# Fitting an antibody to a DUF3775 domain

A tryptophan on one of the target's helices offers a broad aromatic surface, with tyrosines, arginines and glutamates around it. The target is a DUF3775 domain-containing protein from Hyphomicrobiales, and the binder is an antibody Fv. All structures and shifts in binding described here come from computation, not experiment.

Target: MLTLDPGKVCRIVARARALDTGRPENFPEDRARRELLEIIRTLNEREQVELVALCWVGRRTYAPEEWEEALSEARAAHSERTAEYLAGLPLLADCLEGGLARFGQGCSGFEDGNL

Starting binder: VH: EVQLQESGPSLVKPSQTLSLTCSVTGDLDRVYFISWIRKFPGNKLEYMGYILEESMTNYHPSLKSRISITRDTSKNQHYLQLSSVTTEDTATYYCANMSLGYWGEGTLVTVSA VL: DIVLTQSPATLSVTPGDSVSLSCRASQSIDKKLHWYQQKSHESPRLLIKYASKLVSGIPSRFSGSGSGTDFTLSINSVETEDFGMYFCQQSYTGTKTFGGGTKLEIK

The predicted pose of the binder on its target:
Amino acid sequence: MLTLDPGKVCRIVARARALDTGRPENFPEDRARRELLEIIRTLNEREQVELVALCWVGRRTYAPEEWEEALSEARAAHSERTAEYLAGLPLLADCLEGGLARFGQGCSGFEDGNL
Amino acid sequence: EVQLQESGPSLVKPSQTLSLTCSVTGDLDRVYFISWIRKFPGNKLEYMGYILEESMTNYHPSLKSRISITRDTSKNQHYLQLSSVTTEDTATYYCANMSLGYWGEGTLVTVSA
Amino acid sequence: DIVLTQSPATLSVTPGDSVSLSCRASQSIDKKLHWYQQKSHESPRLLIKYASKLVSGIPSRFSGSGSGTDFTLSINSVETEDFGMYFCQQSYTGTKTFGGGTKLEIK
């Protein structure tokens, strides 16, 4: 069962979306990617592993009923470079939102609350 | 569903580089990453490794100095290279998504002088 | 490096017999042990995930049990199609390993 706080996921989605959609030239891509990486690095190992598994569910590598399999593979692949892997995914925001949606969750309420 | 198929030469000379291709068709999202496994004469299986991205690979420690696993997502292909082969590298080579149970048919590679 | 020791190396049985195949891990791997069947000239076929979860499409005569270091694959009433090699595989570590296999053959 997904235990990662949806609020944490949605903050990551918001930062990742700035990288995915093309941004104003006054937002250097290096800074945006560094900020995304820093947020992901605030997560402990369990949270980073769940984030990877959630992304894989969202991109349809695994079905939601295969959550334990996704989690096990994400744990086995986990390293000090997991945050860099996540921050480098070009469609991270879509994958995470898709994963949340497959667990009956979303980021609409969090966007309102964060603005 | 998903189909995986290995291809490449069936005979390689010692000291050369073994190069294999795994072609993926069907539900491509399900096979996002592909592992390579080989079966030696005598029915022994060895996990070789996989790649998630260029900077995130997982290689069996005994092969780390000789192995390279790469991919081309635009062609839905994964590649295995094993350098400096010897007759002990003679095996049937598989590509697979092991956790979901999708395996290729395997390709026998013989290393012979 | 996690070593999986399978026993017996060969098991000779008559169709209709019920059998158990053993896999022992050199350290605890929780329930991250999977079972494969490989018949002659075929690719490995995943039977059981996570010690006891039967894979969709696999006959119910196959079952698995165990946790930690000791694992068992059971076949209730062996059929002629079941003869072949059986391997256990652990996914507790990133470097996955296989057992040496048990050959199930006709007596």

H: and L: mark the binder's heavy and light chains, each numbered sequentially. Unprefixed residues, such as that tryptophan, W56, belong to the target. Each mutant is built on and compared with the baseline, the best design so far.

## H:D29N, H:F33L and H:E53S

In CDR-H1, H:D29 rests against R60 and makes a backbone hydrogen bond to T61, while H:F33 touches W56 and E73. H:E53, in CDR-H2, lies against Y85.

The predicted effect on binding is favorable, and this mutant becomes the baseline. H:N29 and H:S53 keep the old contacts, while H:L33 keeps only E73. Shedding two negative charges may suit a site bearing several glutamates, but no single change can take the credit.

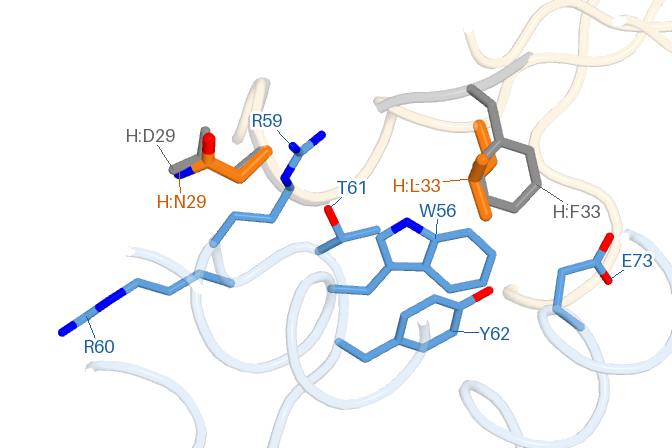
H:D29N and H:F33L near target W56, R60, T61 and E73, with old side chains gray, new ones orange and target residues blue. The close-ups each come from a single predicted structure, whose polar contacts are dashed; the discussion ignores those that don't recur across predictions.

## H:R30N, H:Y32W and H:Y50L

H:R30 forms a salt bridge with E66 and hydrogen-bonds to the T61 backbone. H:Y32 contacts R59 and hydrogen-bonds to Y85, and H:Y50 grazes A77.

When these changes are introduced, the modelled complex is far weaker, with no reliable binding position. Losing the salt bridge or crowding position 32 could be responsible.

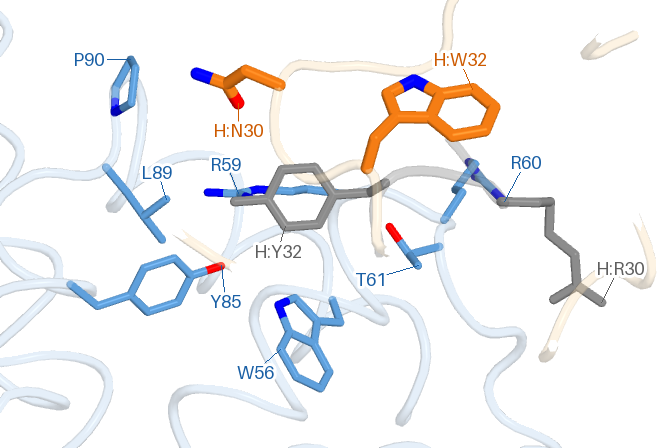
H:Y32W and H:R30N near W56, R59, T61 and Y85.

## H:M56Y

H:M56, in CDR-H2, nestles against A77 and Y85.

In this mutant, predicted binding is much weaker than in the baseline. Its placement is uncertain, perhaps because a rigid ring cannot follow the surface as flexible methionine does.

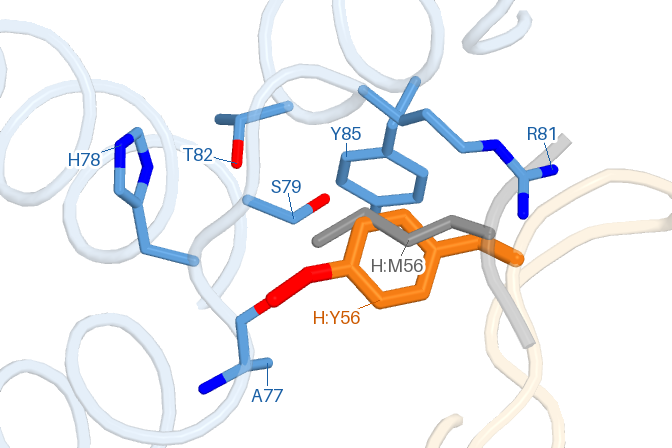
H:M56Y near A77, R81 and Y85.

## H:S99Q

H:S99, in CDR-H3, hydrogen-bonds to Y62.

Putting glutamine here should make binding far weaker, and no convincing complex emerges. Glutamine can also hydrogen-bond, but it may be too long for the space.

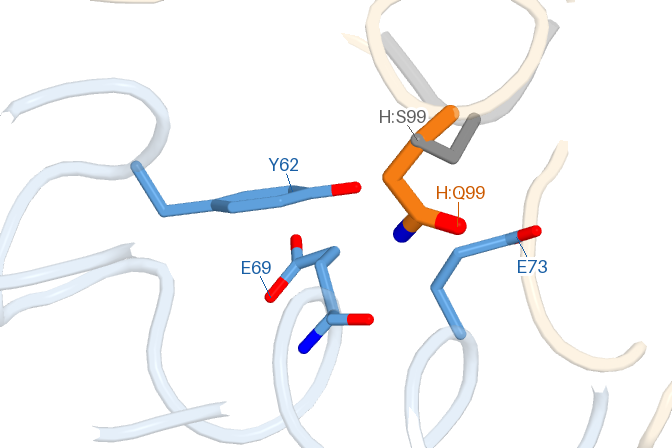
H:S99Q laid onto the baseline complex, near Y62, E69 and E73.

## H:L52R

H:L52, in CDR-H2, presses against both W56 and Y85.

The change is predicted to weaken binding sharply, leaving the antibody without a settled position. A compact hydrophobic side chain probably suits these two rings better than a long, charged one.

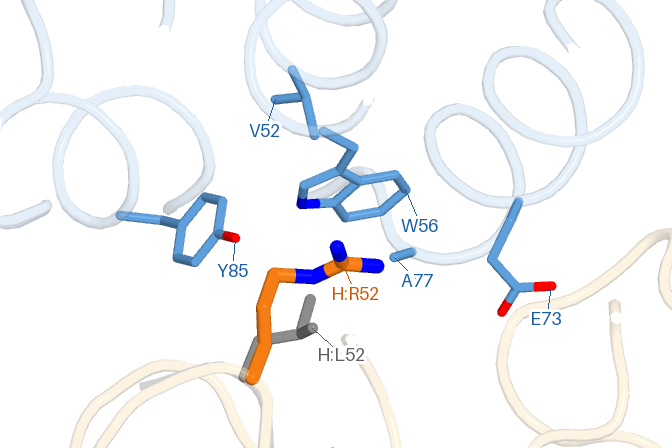
H:L52R laid onto the baseline complex, near W56, E73 and Y85.

## H:L33F, H:S99G and L:G94P

H:L33 touches E73, and H:S99 bonds to Y62. L:G94, in CDR-L3, shares a backbone hydrogen bond with A76.

Computed binding strength seems far lower than for the baseline, and the complex is poorly defined. Glycine lacks serine's hydroxyl and proline cannot donate a backbone hydrogen bond, so either could contribute.

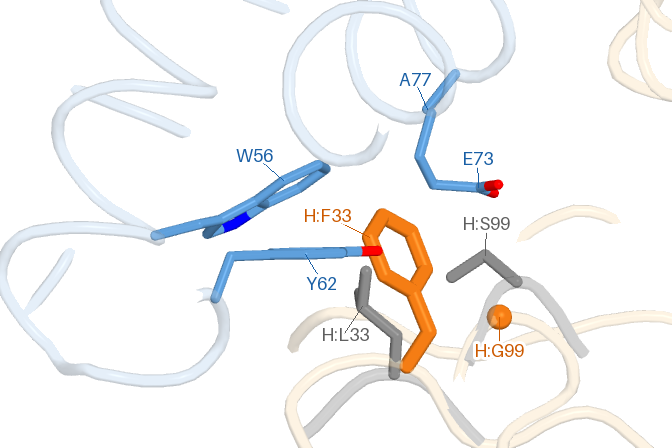
H:L33F and H:S99G laid onto the baseline complex, near W56, Y62 and E73.

## H:Y50R, L:K49Y and L:Y92F

H:Y50 brushes A77, and L:Y92 brushes A76. The framework residue L:K49 forms a salt bridge with E69.

The predicted effect is strongly unfavorable, with no dependable arrangement of the partners. Removing the lysine's charge is a plausible cause, though it is not tested alone.

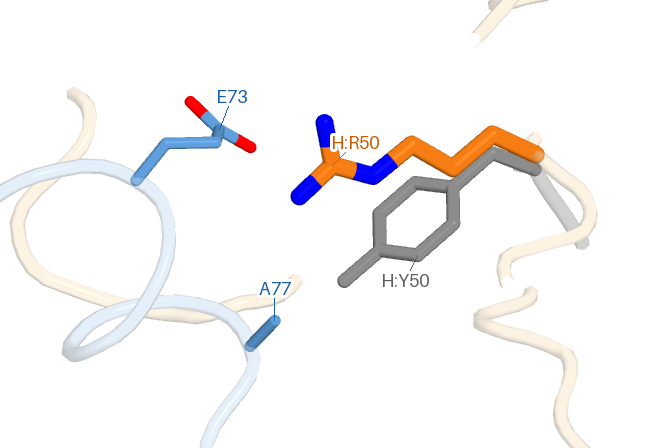
H:Y50R laid onto the baseline complex, near E73 and A77.

## H:M98F

H:M98, in CDR-H3, has no consistent contact with the target.

With phenylalanine introduced, the modelled complex is tighter, and the change is kept. The ring makes no steady contact either, but H:Y32 gains W56, H:S55 settles against R81, and H:S99 switches its hydrogen bond from Y62 to E69. The benefit may come indirectly, through the shape of the loops.

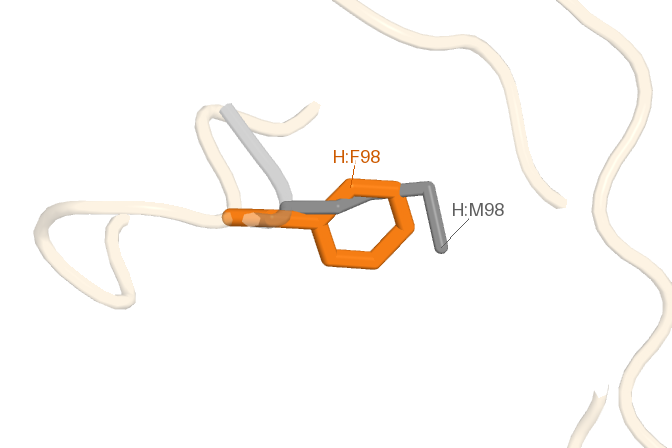
H:M98F, with no target residue close enough to draw.

## H:N58D

H:N58, in CDR-H2, only skims A76.

In this mutant, binding is expected to be much weaker than in the baseline, and no clear placement is found. Aspartate is about the size of asparagine, so its charge is the likely problem.

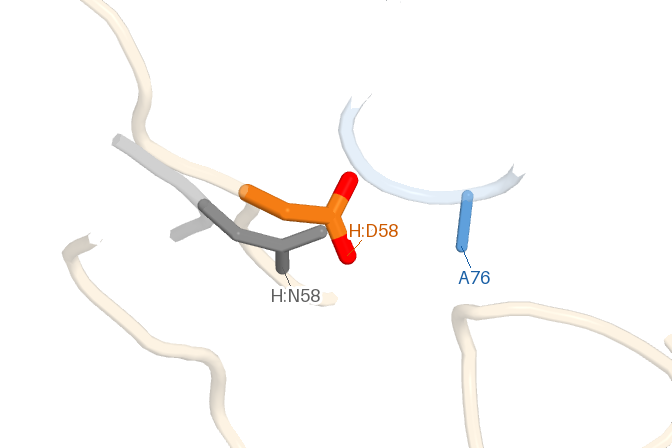
H:N58D near A76.

## H:N58G

The same asparagine at the edge of A76 now loses its side chain.

Adding this change should make binding far tighter, and it joins the baseline. Glycine makes no steady contact itself. H:F98 now reaches W56 and E73 and H:L33 gains T61, while H:Y32 gives up W56, T61 and its bond to Y85. Less bulk or a freer backbone may let the antibody seat differently, which an aspartate would not offer.

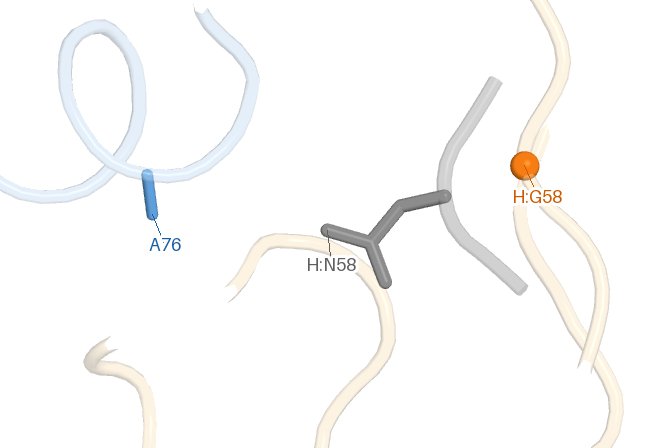
H:N58G near A76.

## H:Y32Q

In the new baseline, H:Y32 leans on R59.

The change greatly weakens predicted binding. Glutamine touches W56 and T61 and hydrogen-bonds to R59 and Y85, yet H:N29 loses R60 and H:L33 loses W56 and T61. Its new contacts apparently come at its neighbors' expense.

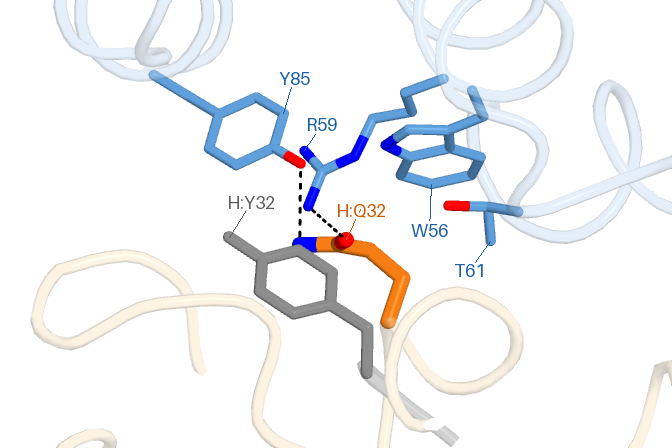
H:Y32Q near W56, R59, T61 and Y85, with the old binder laid onto the new complex.

## H:Y32A

This change trims the tyrosine beside R59 to a methyl group.

Computed binding strength seems lower than for the baseline, though the drop is smaller than with glutamine. Alanine touches W56, but H:N29 loses R60, H:L33 loses T61 and H:F98 loses W56. Both substitutions suggest that tyrosine helps position CDR-H1.

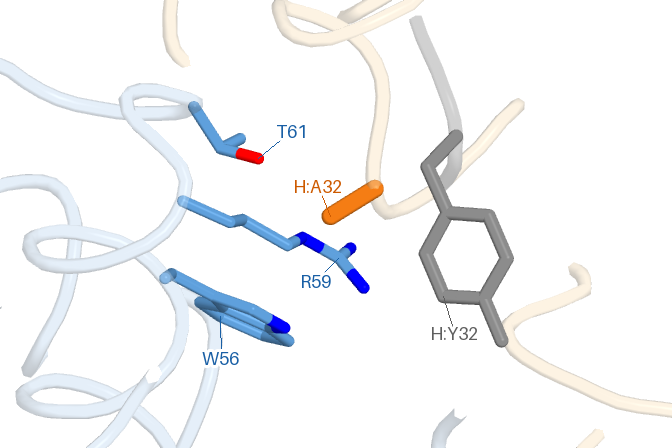
H:Y32A near W56, R59 and T61, with the old binder laid onto the new complex.

## L:Y50D

L:Y50, in CDR-L2, lies across E69 and S72.

The predicted effect is very unfavorable. Aspartate holds neither contact, and H:L33 and H:F98 both slip off W56. It probably suffers twice, offering less surface and bringing negative charge near E69.

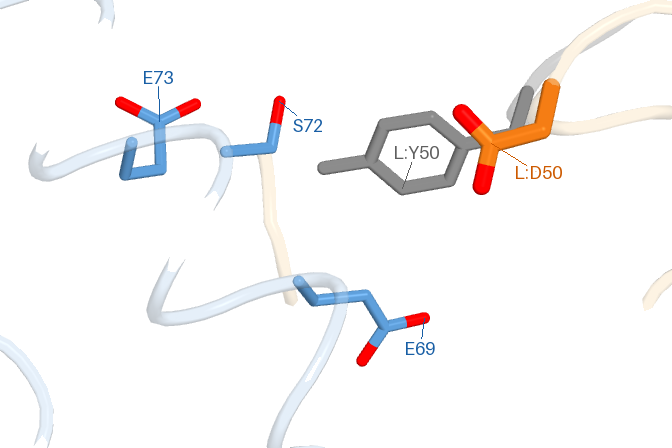
L:Y50D near E69, S72 and E73.

## H:N29D, H:Y32F and L:K32E

H:N29 contacts R60 and T61, and H:Y32 contacts R59. L:K32, in CDR-L1, sits near the similarly charged R75.

When these changes are introduced, the modelled complex is far weaker. L:E32 gains a salt bridge to R75 and a hydrogen bond to S72, and H:D29 keeps the old contacts. However, H:F32 shifts to W56 and T61, while H:L33 and H:F98 lose W56. The lost packing may outweigh the new charge pair, but the changes cannot be judged separately.

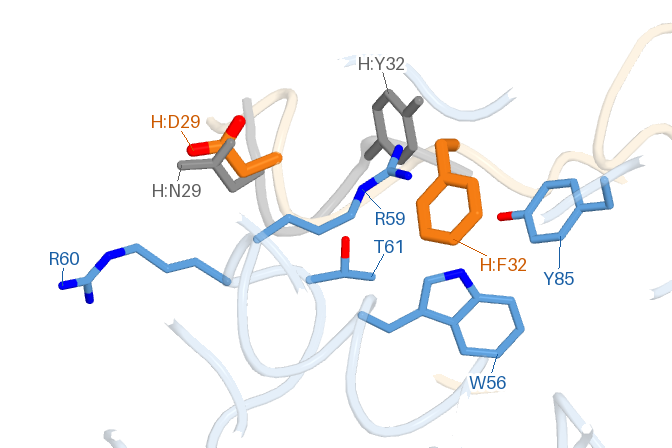
H:N29D and H:Y32F near W56, R59, R60 and T61.

## H:R30S, H:L33G and L:K49L

H:R30 and L:K49 form salt bridges with E66 and E69, respectively, and H:L33 covers W56 and T61.

In this mutant, predicted binding is much weaker than in the baseline. H:S30 only grazes T61, the other two make no lasting contact, and H:L52 loses W56. Giving up two salt bridges and hydrophobic packing together probably explains the decline.

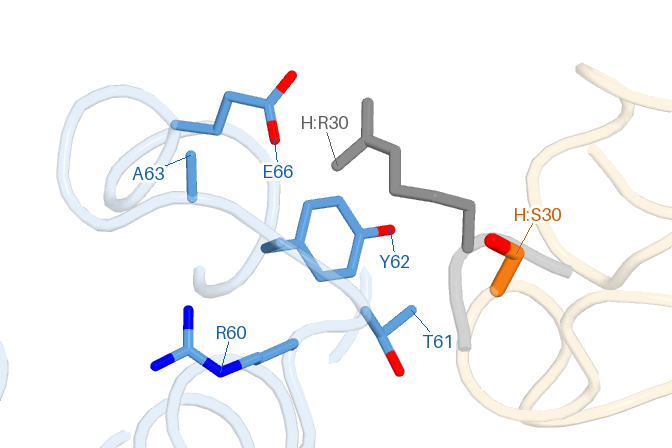
H:R30S near T61 and E66.

## H:L33F

H:L33, against W56 and T61, returns to the starting phenylalanine, this time alone.

This change should leave binding about the same, so the baseline keeps leucine. The ring touches the same two residues, suggesting that either hydrophobic side chain fits.

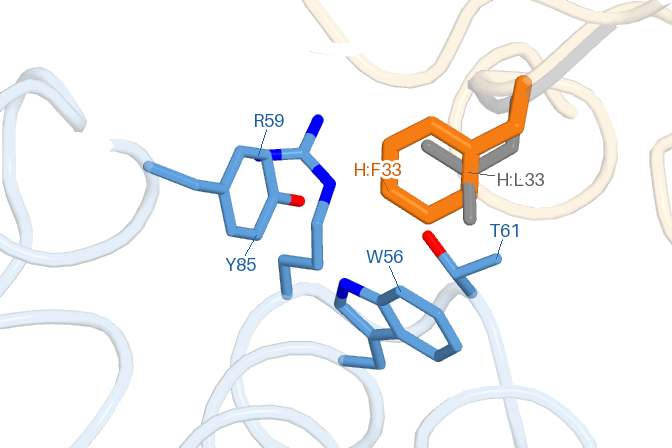
H:L33F near W56 and T61.

## L:T93G

L:T93, in CDR-L3, lightly touches A76.

The change is predicted to weaken binding severely. Glycine retains the same faint contact, so the contacts do not explain the result.

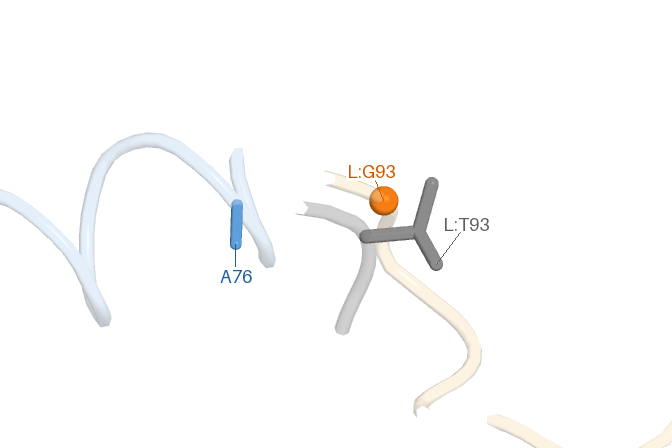
L:T93G near A76.

## The resulting design

The best design carries H:D29N, H:F33L, H:E53S, H:N58G and H:M98F, with the light chain unchanged. It is predicted to bind far better than the starting antibody, through a confidently modelled interface.

Final binder: VH: EVQLQESGPSLVKPSQTLSLTCSVTGDLNRVYLISWIRKFPGNKLEYMGYILSESMTGYHPSLKSRISITRDTSKNQHYLQLSSVTTEDTATYYCANFSLGYWGEGTLVTVSA VL: DIVLTQSPATLSVTPGDSVSLSCRASQSIDKKLHWYQQKSHESPRLLIKYASKLVSGIPSRFSGSGSGTDFTLSINSVETEDFGMYFCQQSYTGTKTFGGGTKLEIK

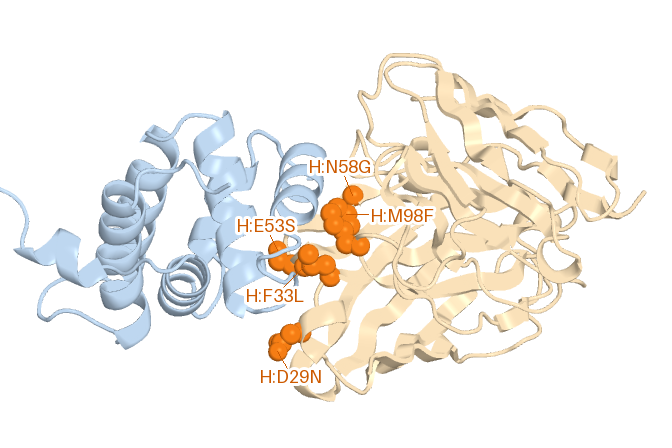
The whole final complex, with the target pale blue, the binder pale orange and changed side chains as orange spheres.

## What this target wants

The predictions favor hydrophobic cover for W56 and Y85: leucine or phenylalanine at H:33, leucine at H:52, methionine at H:56 and phenylalanine at H:98. They also favor glycine at H:58, tyrosines at H:32 against R59 and at L:50 against E69 and S72, a small hydrogen-bonding serine at H:99, and threonine over glycine at L:93.

Around this core, H:R30, L:K49 and L:K96 pair with E66, E69 and E73, and H:N29 and L:G94 make backbone hydrogen bonds. These look worth keeping, although none is tested alone.

The models argue against aspartate at H:58 or L:50, arginine at H:52, and larger residues such as tyrosine at H:56 or glutamine at H:99. They also warn against chasing a new hydrogen bond or salt bridge at the cost of packing around W56.